User: A tryptophan on a strand near the C-terminus is the landmark of this site on the target, a DUF4242 domain-containing protein from Burkholderia.

The target sequence is: MNETRAWPSGNGKPVCMLRFDHAECAALTGIPFEKGVDDLDEYFAGVLVDDRVGPMQFMYYLNAPIKGVVVSVDSWVKTAHAVEVVKTRFGLAASDLYWVTSIE

The starting design, a 93-residue minibinder, is: MSAKERRKKLVRLVKEIKELFKELDAVAGKSEEKEKEIAREIIAKVLEAAGIKGLDNKYKAELVYYFVAASDVANNGQILEEPFKRFERLIRQ

Predicted starting complex, target first:
């Protein structure tokens, strides 16, 4: 079981889902993913701190019914800004995303 | 409802969701009507779980997976936009 990792203060919020597994995402971002277990499932998670949006969490559930990495930010972060930073920082096209949030 | 009770409810709902995905797999390719019926039941349970206050963000992320996967089945490979907006509002409270 992994130790508690740094997480955005307050309630985090998912903002987009990338069409990658954890290994593909690690190669893309340079973020190491660490395995964890909670009451519900096994997962891989990584955190990257960005100067513009602060901590970003990347979550991949091993036994999820679809392949994808969910990106979450702190609840105070403007969602459109967070999504734009993710896309521009990692050179992502719209086709790399399953889903992008449309609400704050 | 206490934090312990909320955690217990979340675990129960996710367990039920996982069982429904197993039922969905069992009927895949056999009945479109039954596939969509099961997928809509999954979505209803995901929405119920999303309404639990105080969800840790990792659980919010896990619920996204279940919603997107079930919506693909229920809506011919596309996210059900209005129910998904409702889902998003619930996990942000």
């Amino acid at each position: 079981m992994n130790e508690t990792r740094a997480w955005p203060s307050g309630n985090g919020k998912p903002v987009c889902m990338l069409r990658f597994d954890h290994a593909e995402c690690a190669a893309l971002t340079g973020i190491p993913f660490e395995k964890g277990v909670d009451d519900l499932d096994e997962y891989f998670a990584g955190v990257l701190v960005d100067d513009r949006v602060g901590p970003m969490q990347f979550m991949y559930y091993l036994n999820a019914p679809i392949k994808g990495v969910v990106v979450s930010v702190d609840s105070w972060v403007k969602t459109a800004h967070a999504v734009e930073v993710v896309k521009t920082r990692f050179g992502l096209a719209a086709s790399d995303l399953y889903w992008v949030t449309s609400i704050e | 409802m206490s934090a312990k009770e909320r955690r217990k409810k979340l675990v129960r709902l996710v367990k039920e969701i996982k069982e429904l995905f197993k039922e969905l797999d069992a009927v895949a390719g056999k009945s479109e009507e039954k596939e969509k019926e099961i997928a809509r039941e999954i979505i209803a349970k995901v929405l119920e779980a999303a309404g639990i206050k105080g969800l840790d963000n990792k659980y919010k992320a896990e619920l996204v997976y279940y919603f997107v996967a079930a919506s693909d089945v229920a809506n011919n490979g596309q996210i059900l936009e209005e129910p998904f907006k409702r889902f998003e509002r619930l996990i942000r409270q």

How do the two meet?

Reply: Every structure and binding outcome here is computed by a model, and none is measured. Binder helix 3 lies across the target's strands, helix 1 meets the acidic stretch around target Leu40, and helix 4 reaches that tryptophan, Trp99, and the tail beyond it. Each variant is compared with the incumbent, the best design so far.

User: Is the binder's Arg89→Val variant going to bind the target worse?

Reply: No, about equally, by prediction. Arg89 on helix 4 rests against target Ile103, which valine only grazes, and binder Val64 loses contact with target Val70. Neither loss appears to matter much, and the starting design remains the incumbent.

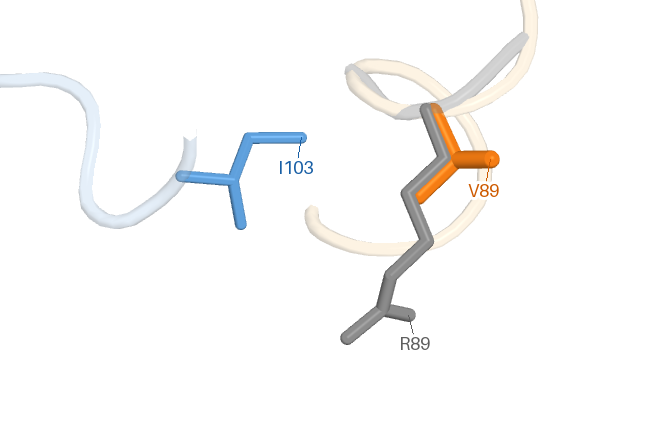
Arg89→Val beside target Ile103, with the old side chain in gray, the new one in orange and the target's residues in blue. Throughout, dashed lines are the polar contacts of just the one model drawn; the text goes by what most predictions agree on, which may be fewer bonds.

User: Could you give me your best estimate of whether Lys58→Val strengthens, weakens or preserves binding?

Reply: Preserves it, by this estimate. Lys58 on helix 3 lies against target Asp38 and Tyr43, and its backbone hydrogen-bonds to target Tyr61. Valine touches target Tyr43 and Met59, while binder Glu62 picks up a bond to Tyr61. It looks like an even trade, and lysine stays.

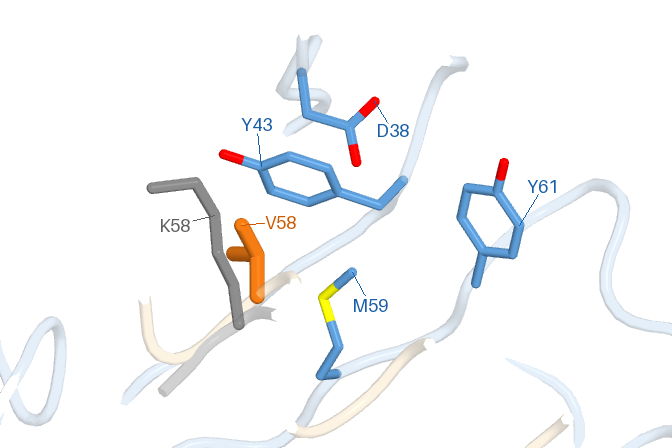
Lys58→Val with target Asp38, Tyr43, Met59 and Tyr61.

User: How does Ala61→Phe look for binding?

Reply: Poor; predicted binding deteriorates. Ala61 on helix 3 nestles against target Met59 and Val70. The ring instead meets target Pro14, Gln57 and Ser72, and binder Lys60 loses its hold on target Gly12 and Pro14. Probably the space suits a methyl group, and a ring must settle elsewhere at its neighbours' expense. Alanine is kept.

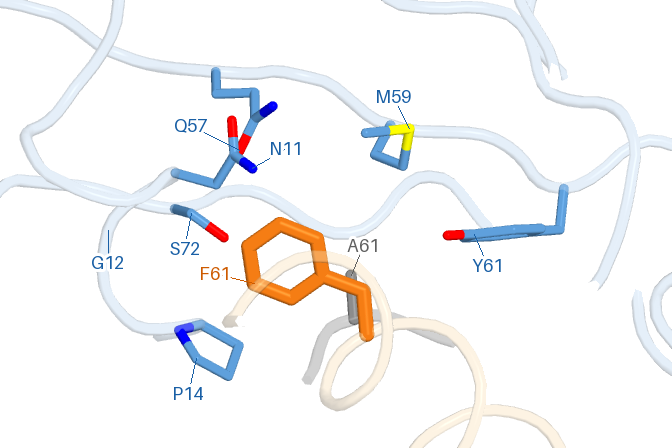
Ala61→Phe among target residues including Gly12, Pro14, Gln57, Met59 and Ser72.

User: Is the Tyr65→Val variant going to bind worse?

Reply: No, it is predicted to bind far better. Tyr65 on helix 3 presses against target Met17, Tyr61, Ala64, Gly68 and Val70, and hydrogen-bonds to the target backbone at Met59 and Gly68. Valine keeps only Met17. Nearby, however, target Asp38 gains a salt bridge from binder Lys58 and a hydrogen bond from binder Tyr59, and is no longer close to the negative charge of binder Glu62.

The tyrosine may be too bulky despite its many contacts, with a compact hydrophobic group letting the helix seat better. This variant becomes the incumbent.

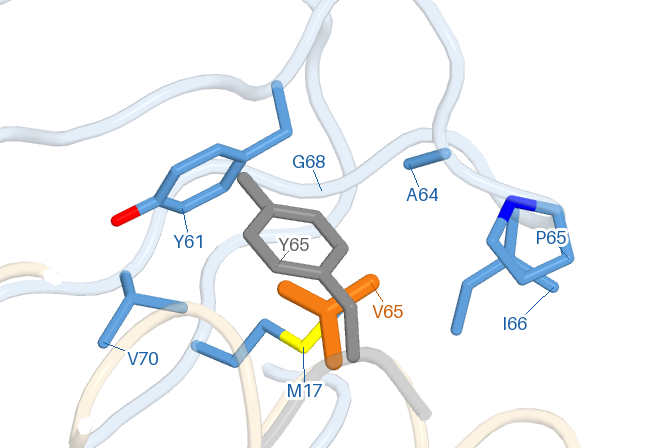
Tyr65→Val among target residues including Met17, Tyr61, Ala64, Gly68 and Val70.

User: What is your best estimate for Glu62→Ile: stronger, weaker or preserved binding?

Reply: Weaker, by this estimate. Glu62 on helix 3 leans on target Tyr61, near the like charge of target Asp41. Isoleucine removes that repulsion and adds contact with target Leu40. But binder Val11 loses Leu40, and binder Lys58 and Tyr59 lose their bonds to target Asp38. A hydrophobic group here may disturb the surrounding fit, and the swap is dropped.

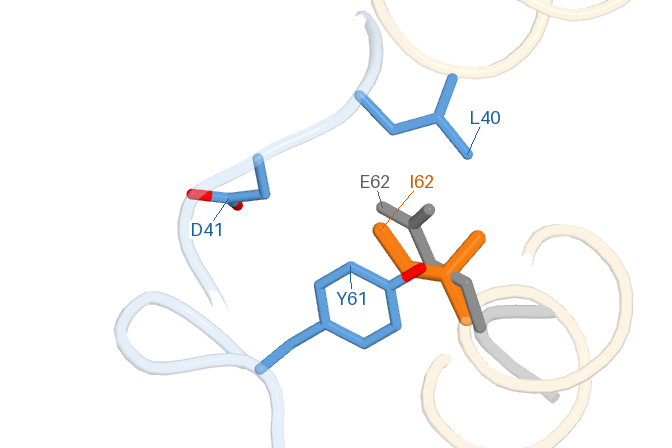
Glu62→Ile with target Leu40, Asp41 and Tyr61.

User: How does Glu62→Tyr look?

Reply: Poor; modelled binding falls. Like isoleucine, tyrosine keeps target Tyr61 and reaches target Leu40, with the same losses at binder Val11, Lys58 and Tyr59. New helix 4 contacts with target Trp99 and Thr79 do not make up the difference. Both swaps suggest that glutamate fits this spot better than its charge implies, so it stays.

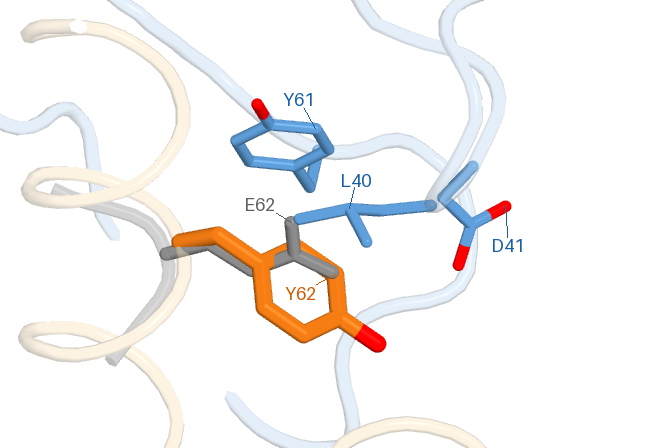
Glu62→Tyr with target Leu40, Asp41 and Tyr61.

User: Will the Arg7→Thr variant bind the target worse?

Reply: No, about equally in the model. Arg7 on helix 1 forms a salt bridge with target Asp39, which threonine hardly reaches, so that bridge seems dispensable. The bonds from binder Lys58 and Tyr59 to target Asp38 also go, which cautions against blaming the Glu62 outcomes on those bonds alone. The incumbent stands.

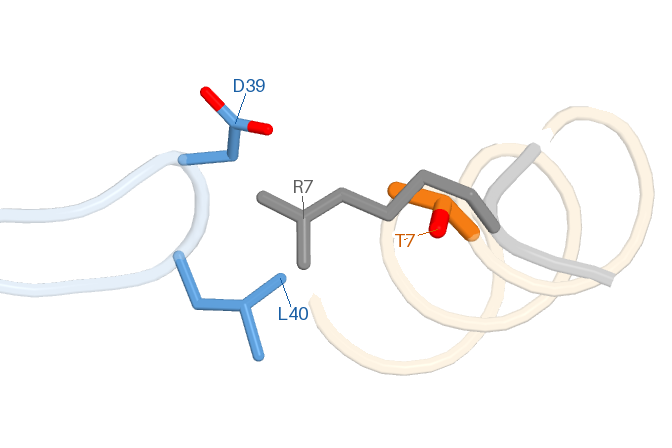
Arg7→Thr near target Asp39 and Leu40.

User: Would you estimate that Ile91→Val strengthens, weakens or preserves binding?

Reply: Preserves it, by this estimate. Ile91 on helix 4 touches target Pro14, while valine, one carbon shorter, has no lasting contact with the target. That touch presumably contributes little. Isoleucine is retained.

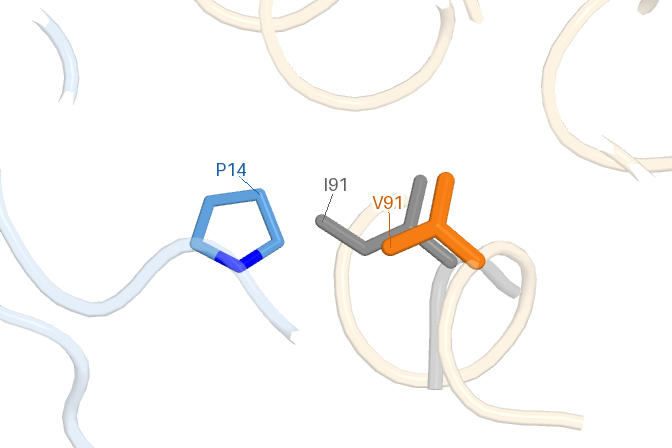
Ile91→Val beside target Pro14.

User: How does Ala44→Ser look for binding?

Reply: Unremarkable, with predicted binding unchanged. The position is on helix 2, and neither side chain engages the target, so the added hydroxyl has no evident partner there. The swap is not carried forward.

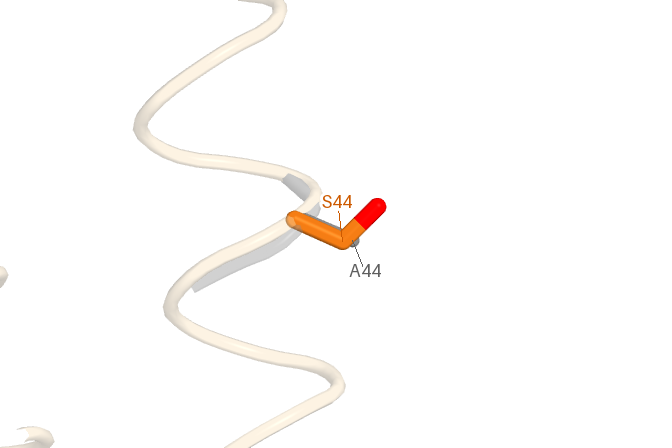
Ala44→Ser, with no target residue close enough to be drawn.

User: Is the Phe84→Lys variant going to bind worse?

Reply: No, better, according to the prediction. Phe84 on helix 4 lies against target Trp99. Lysine gives that up and hydrogen-bonds to target Ser102 and the backbone of target Val100. Binder Glu88 gains a bond to Trp99 while losing one to target Thr101, and binder Val64 gains contact with target Met17.

The end of this strand offers hydrogen-bond acceptors, which a long, flexible donor can plausibly use better than a ring can. Lys84 joins Val65 in the incumbent.

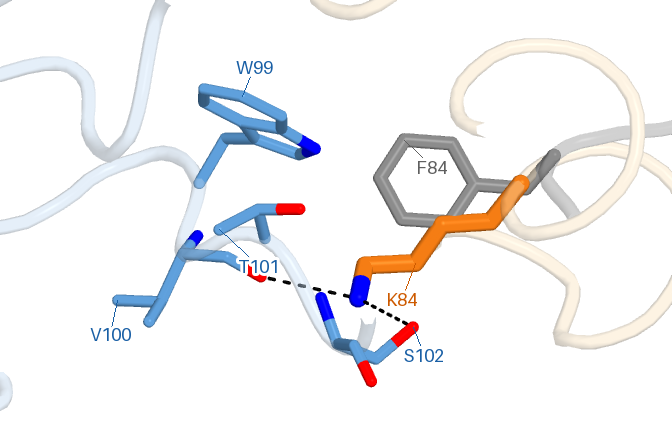
Phe84→Lys with target Trp99, Val100, Thr101 and Ser102.

User: Could you estimate whether Glu88→Tyr strengthens, weakens or preserves binding?

Reply: Weakens it greatly, by this estimate. Glu88 on helix 4 hydrogen-bonds to target Trp99 and to both the side chain and backbone of target Ser102. Tyrosine still touches target Trp99 and Ile103 but makes none of these bonds, and binder Lys84 loses Ser102 too. A carboxylate can accept several hydrogen bonds at once, which likely holds this network together. Glutamate stays.

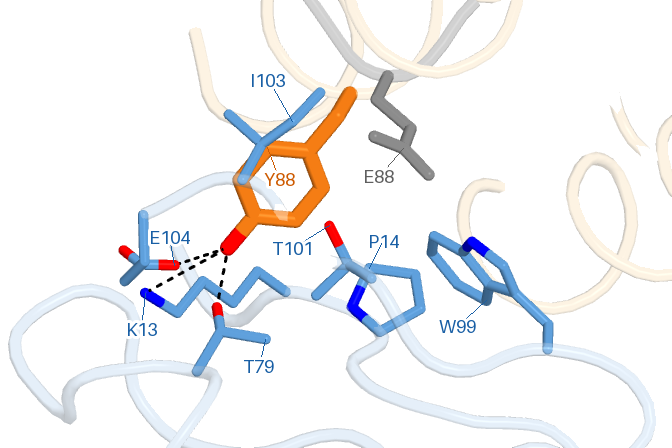
Glu88→Tyr among target residues including Trp99, Thr101 and Ile103.

User: How does Lys18→Gly look?

Reply: Very poor; computed binding deteriorates sharply. Lys18 on helix 1 makes a salt bridge with target Asp41 and a hydrogen bond to the backbone of target Leu40. Glycine makes neither and merely brushes target Pro65. The binder shifts on the target, and its Asn57 and Lys58 lose bonds to target Ser72 and Tyr61. Lysine appears to anchor the pose, though glycine may also loosen the helix. The incumbent is unchanged.

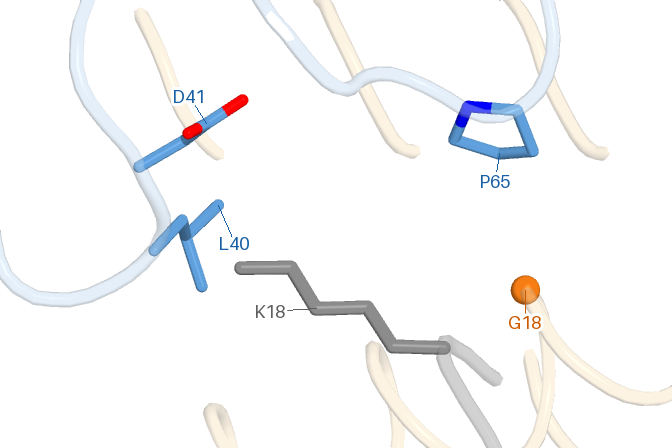
Lys18→Gly with target Leu40, Asp41 and Pro65.

User: Is the Tyr59→Asn variant going to bind the target worse?

Reply: No, it is expected to bind about equally. Tyr59 on helix 3 hydrogen-bonds to target Asp38 and rests on target Leu40, whereas asparagine only skims Leu40. Binder Lys58 gains contact with target Tyr43 and Met59, which may compensate. Tyrosine remains.

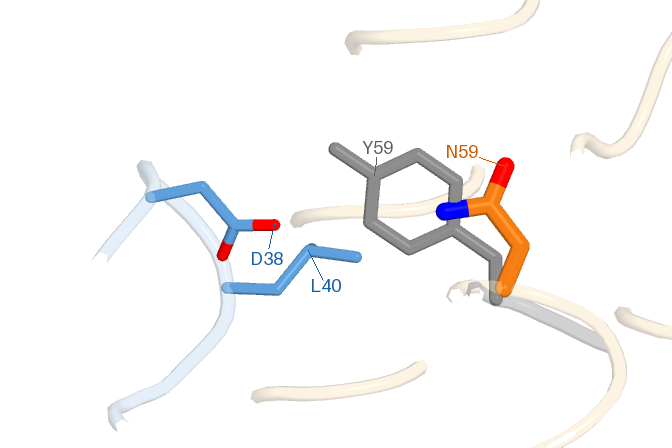
Tyr59→Asn near target Asp38 and Leu40.

User: By your best estimate, does Arg7→Lys strengthen, weaken or preserve binding?

Reply: Preserves it, as modelled. Lysine keeps the positive charge and the salt bridge to target Asp39. Since uncharged threonine also makes little difference, this part of helix 1 seems tolerant. The incumbent keeps arginine.

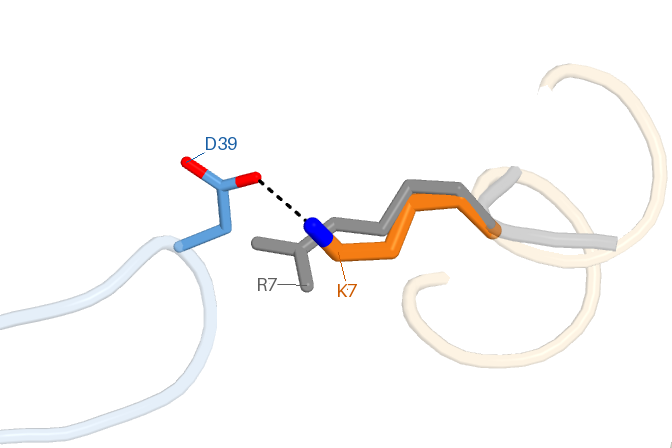
Arg7→Lys beside target Asp39.

User: How does Val64→Ala look for binding?

Reply: Poor; predicted binding declines. Val64 on helix 3 fills a hydrophobic patch formed by target Pro14, Met17, Val70 and Trp99. Alanine retains just a glancing contact with Met17, probably leaving the patch underfilled. Valine is kept.

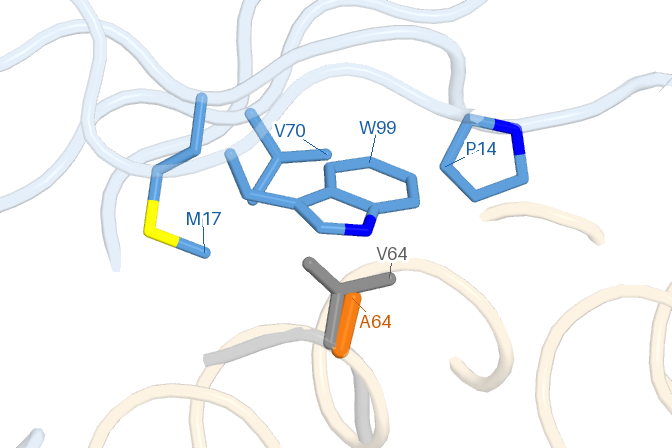
Val64→Ala with target Pro14, Met17, Val70 and Trp99.

User: Will the Glu88→His variant bind worse?

Reply: Yes, far worse, by prediction. Histidine sits against target Thr101 and Ser102 but lacks glutamate's hydrogen bonds to target Trp99 and Ser102. Binder Lys84 and Arg92 also lose their bonds to Ser102 and Thr101, respectively. As with tyrosine, a polar ring seems unable to stand in for the carboxylate, and the swap is dropped.

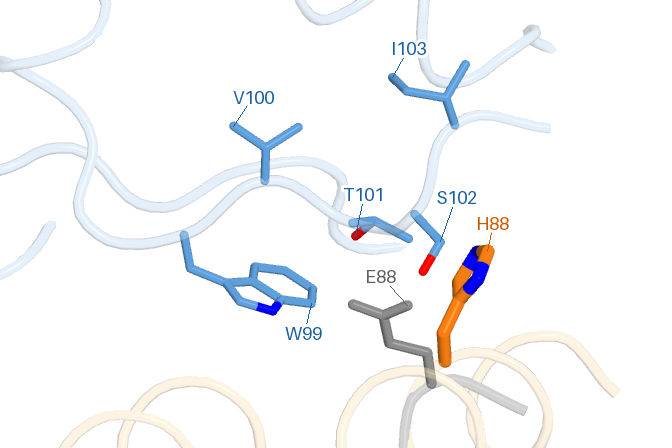
Glu88→His with target Trp99, Val100, Thr101, Ser102 and Ile103.

User: Which design ranks highest overall?

Reply: The one carrying Tyr65→Val and Phe84→Lys. It is predicted to bind far better than the start, and its interface is modelled with confidence.

Its sequence is: MSAKERRKKLVRLVKEIKELFKELDAVAGKSEEKEKEIAREIIAKVLEAAGIKGLDNKYKAELVVYFVAASDVANNGQILEEPKKRFERLIRQ

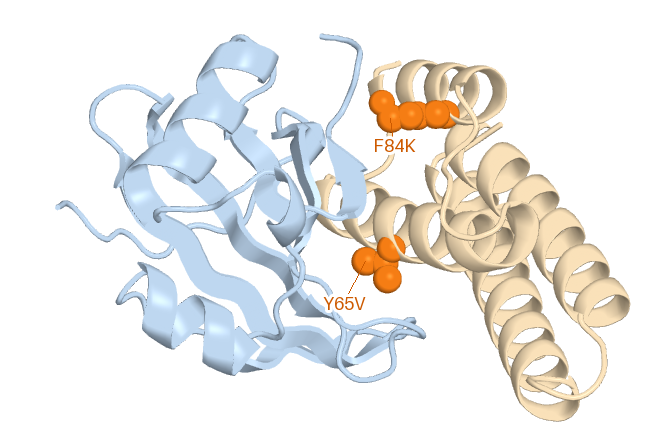
The whole final complex, with the target in pale blue, the binder in pale orange and the Tyr65→Val and Phe84→Lys side chains as orange spheres.

User: What does this target want from a binder?

Reply: The predictions favor compact hydrophobic side chains on helix 3, sized to the target's strands: alanine at binder position 61 against target Met59 and Val70, valine at 64 in the patch beside target Trp99, and valine at 65 on target Met17.

On either side, they favor polar anchors. Binder Lys18 supplies a positive charge to target Asp41, while binder Lys84 donates and Glu88 accepts hydrogen bonds along the target's Trp99 to Ser102 stretch. Binder positions 7, 44, 58, 59, 89 and 91 tolerate the individual swaps tried.

They argue against bulky rings at binder positions 61 and 65, shrinking Val64, replacing Glu62 with a large hydrophobic group, removing the Lys18 side chain, or exchanging the Glu88 carboxylate for a ring.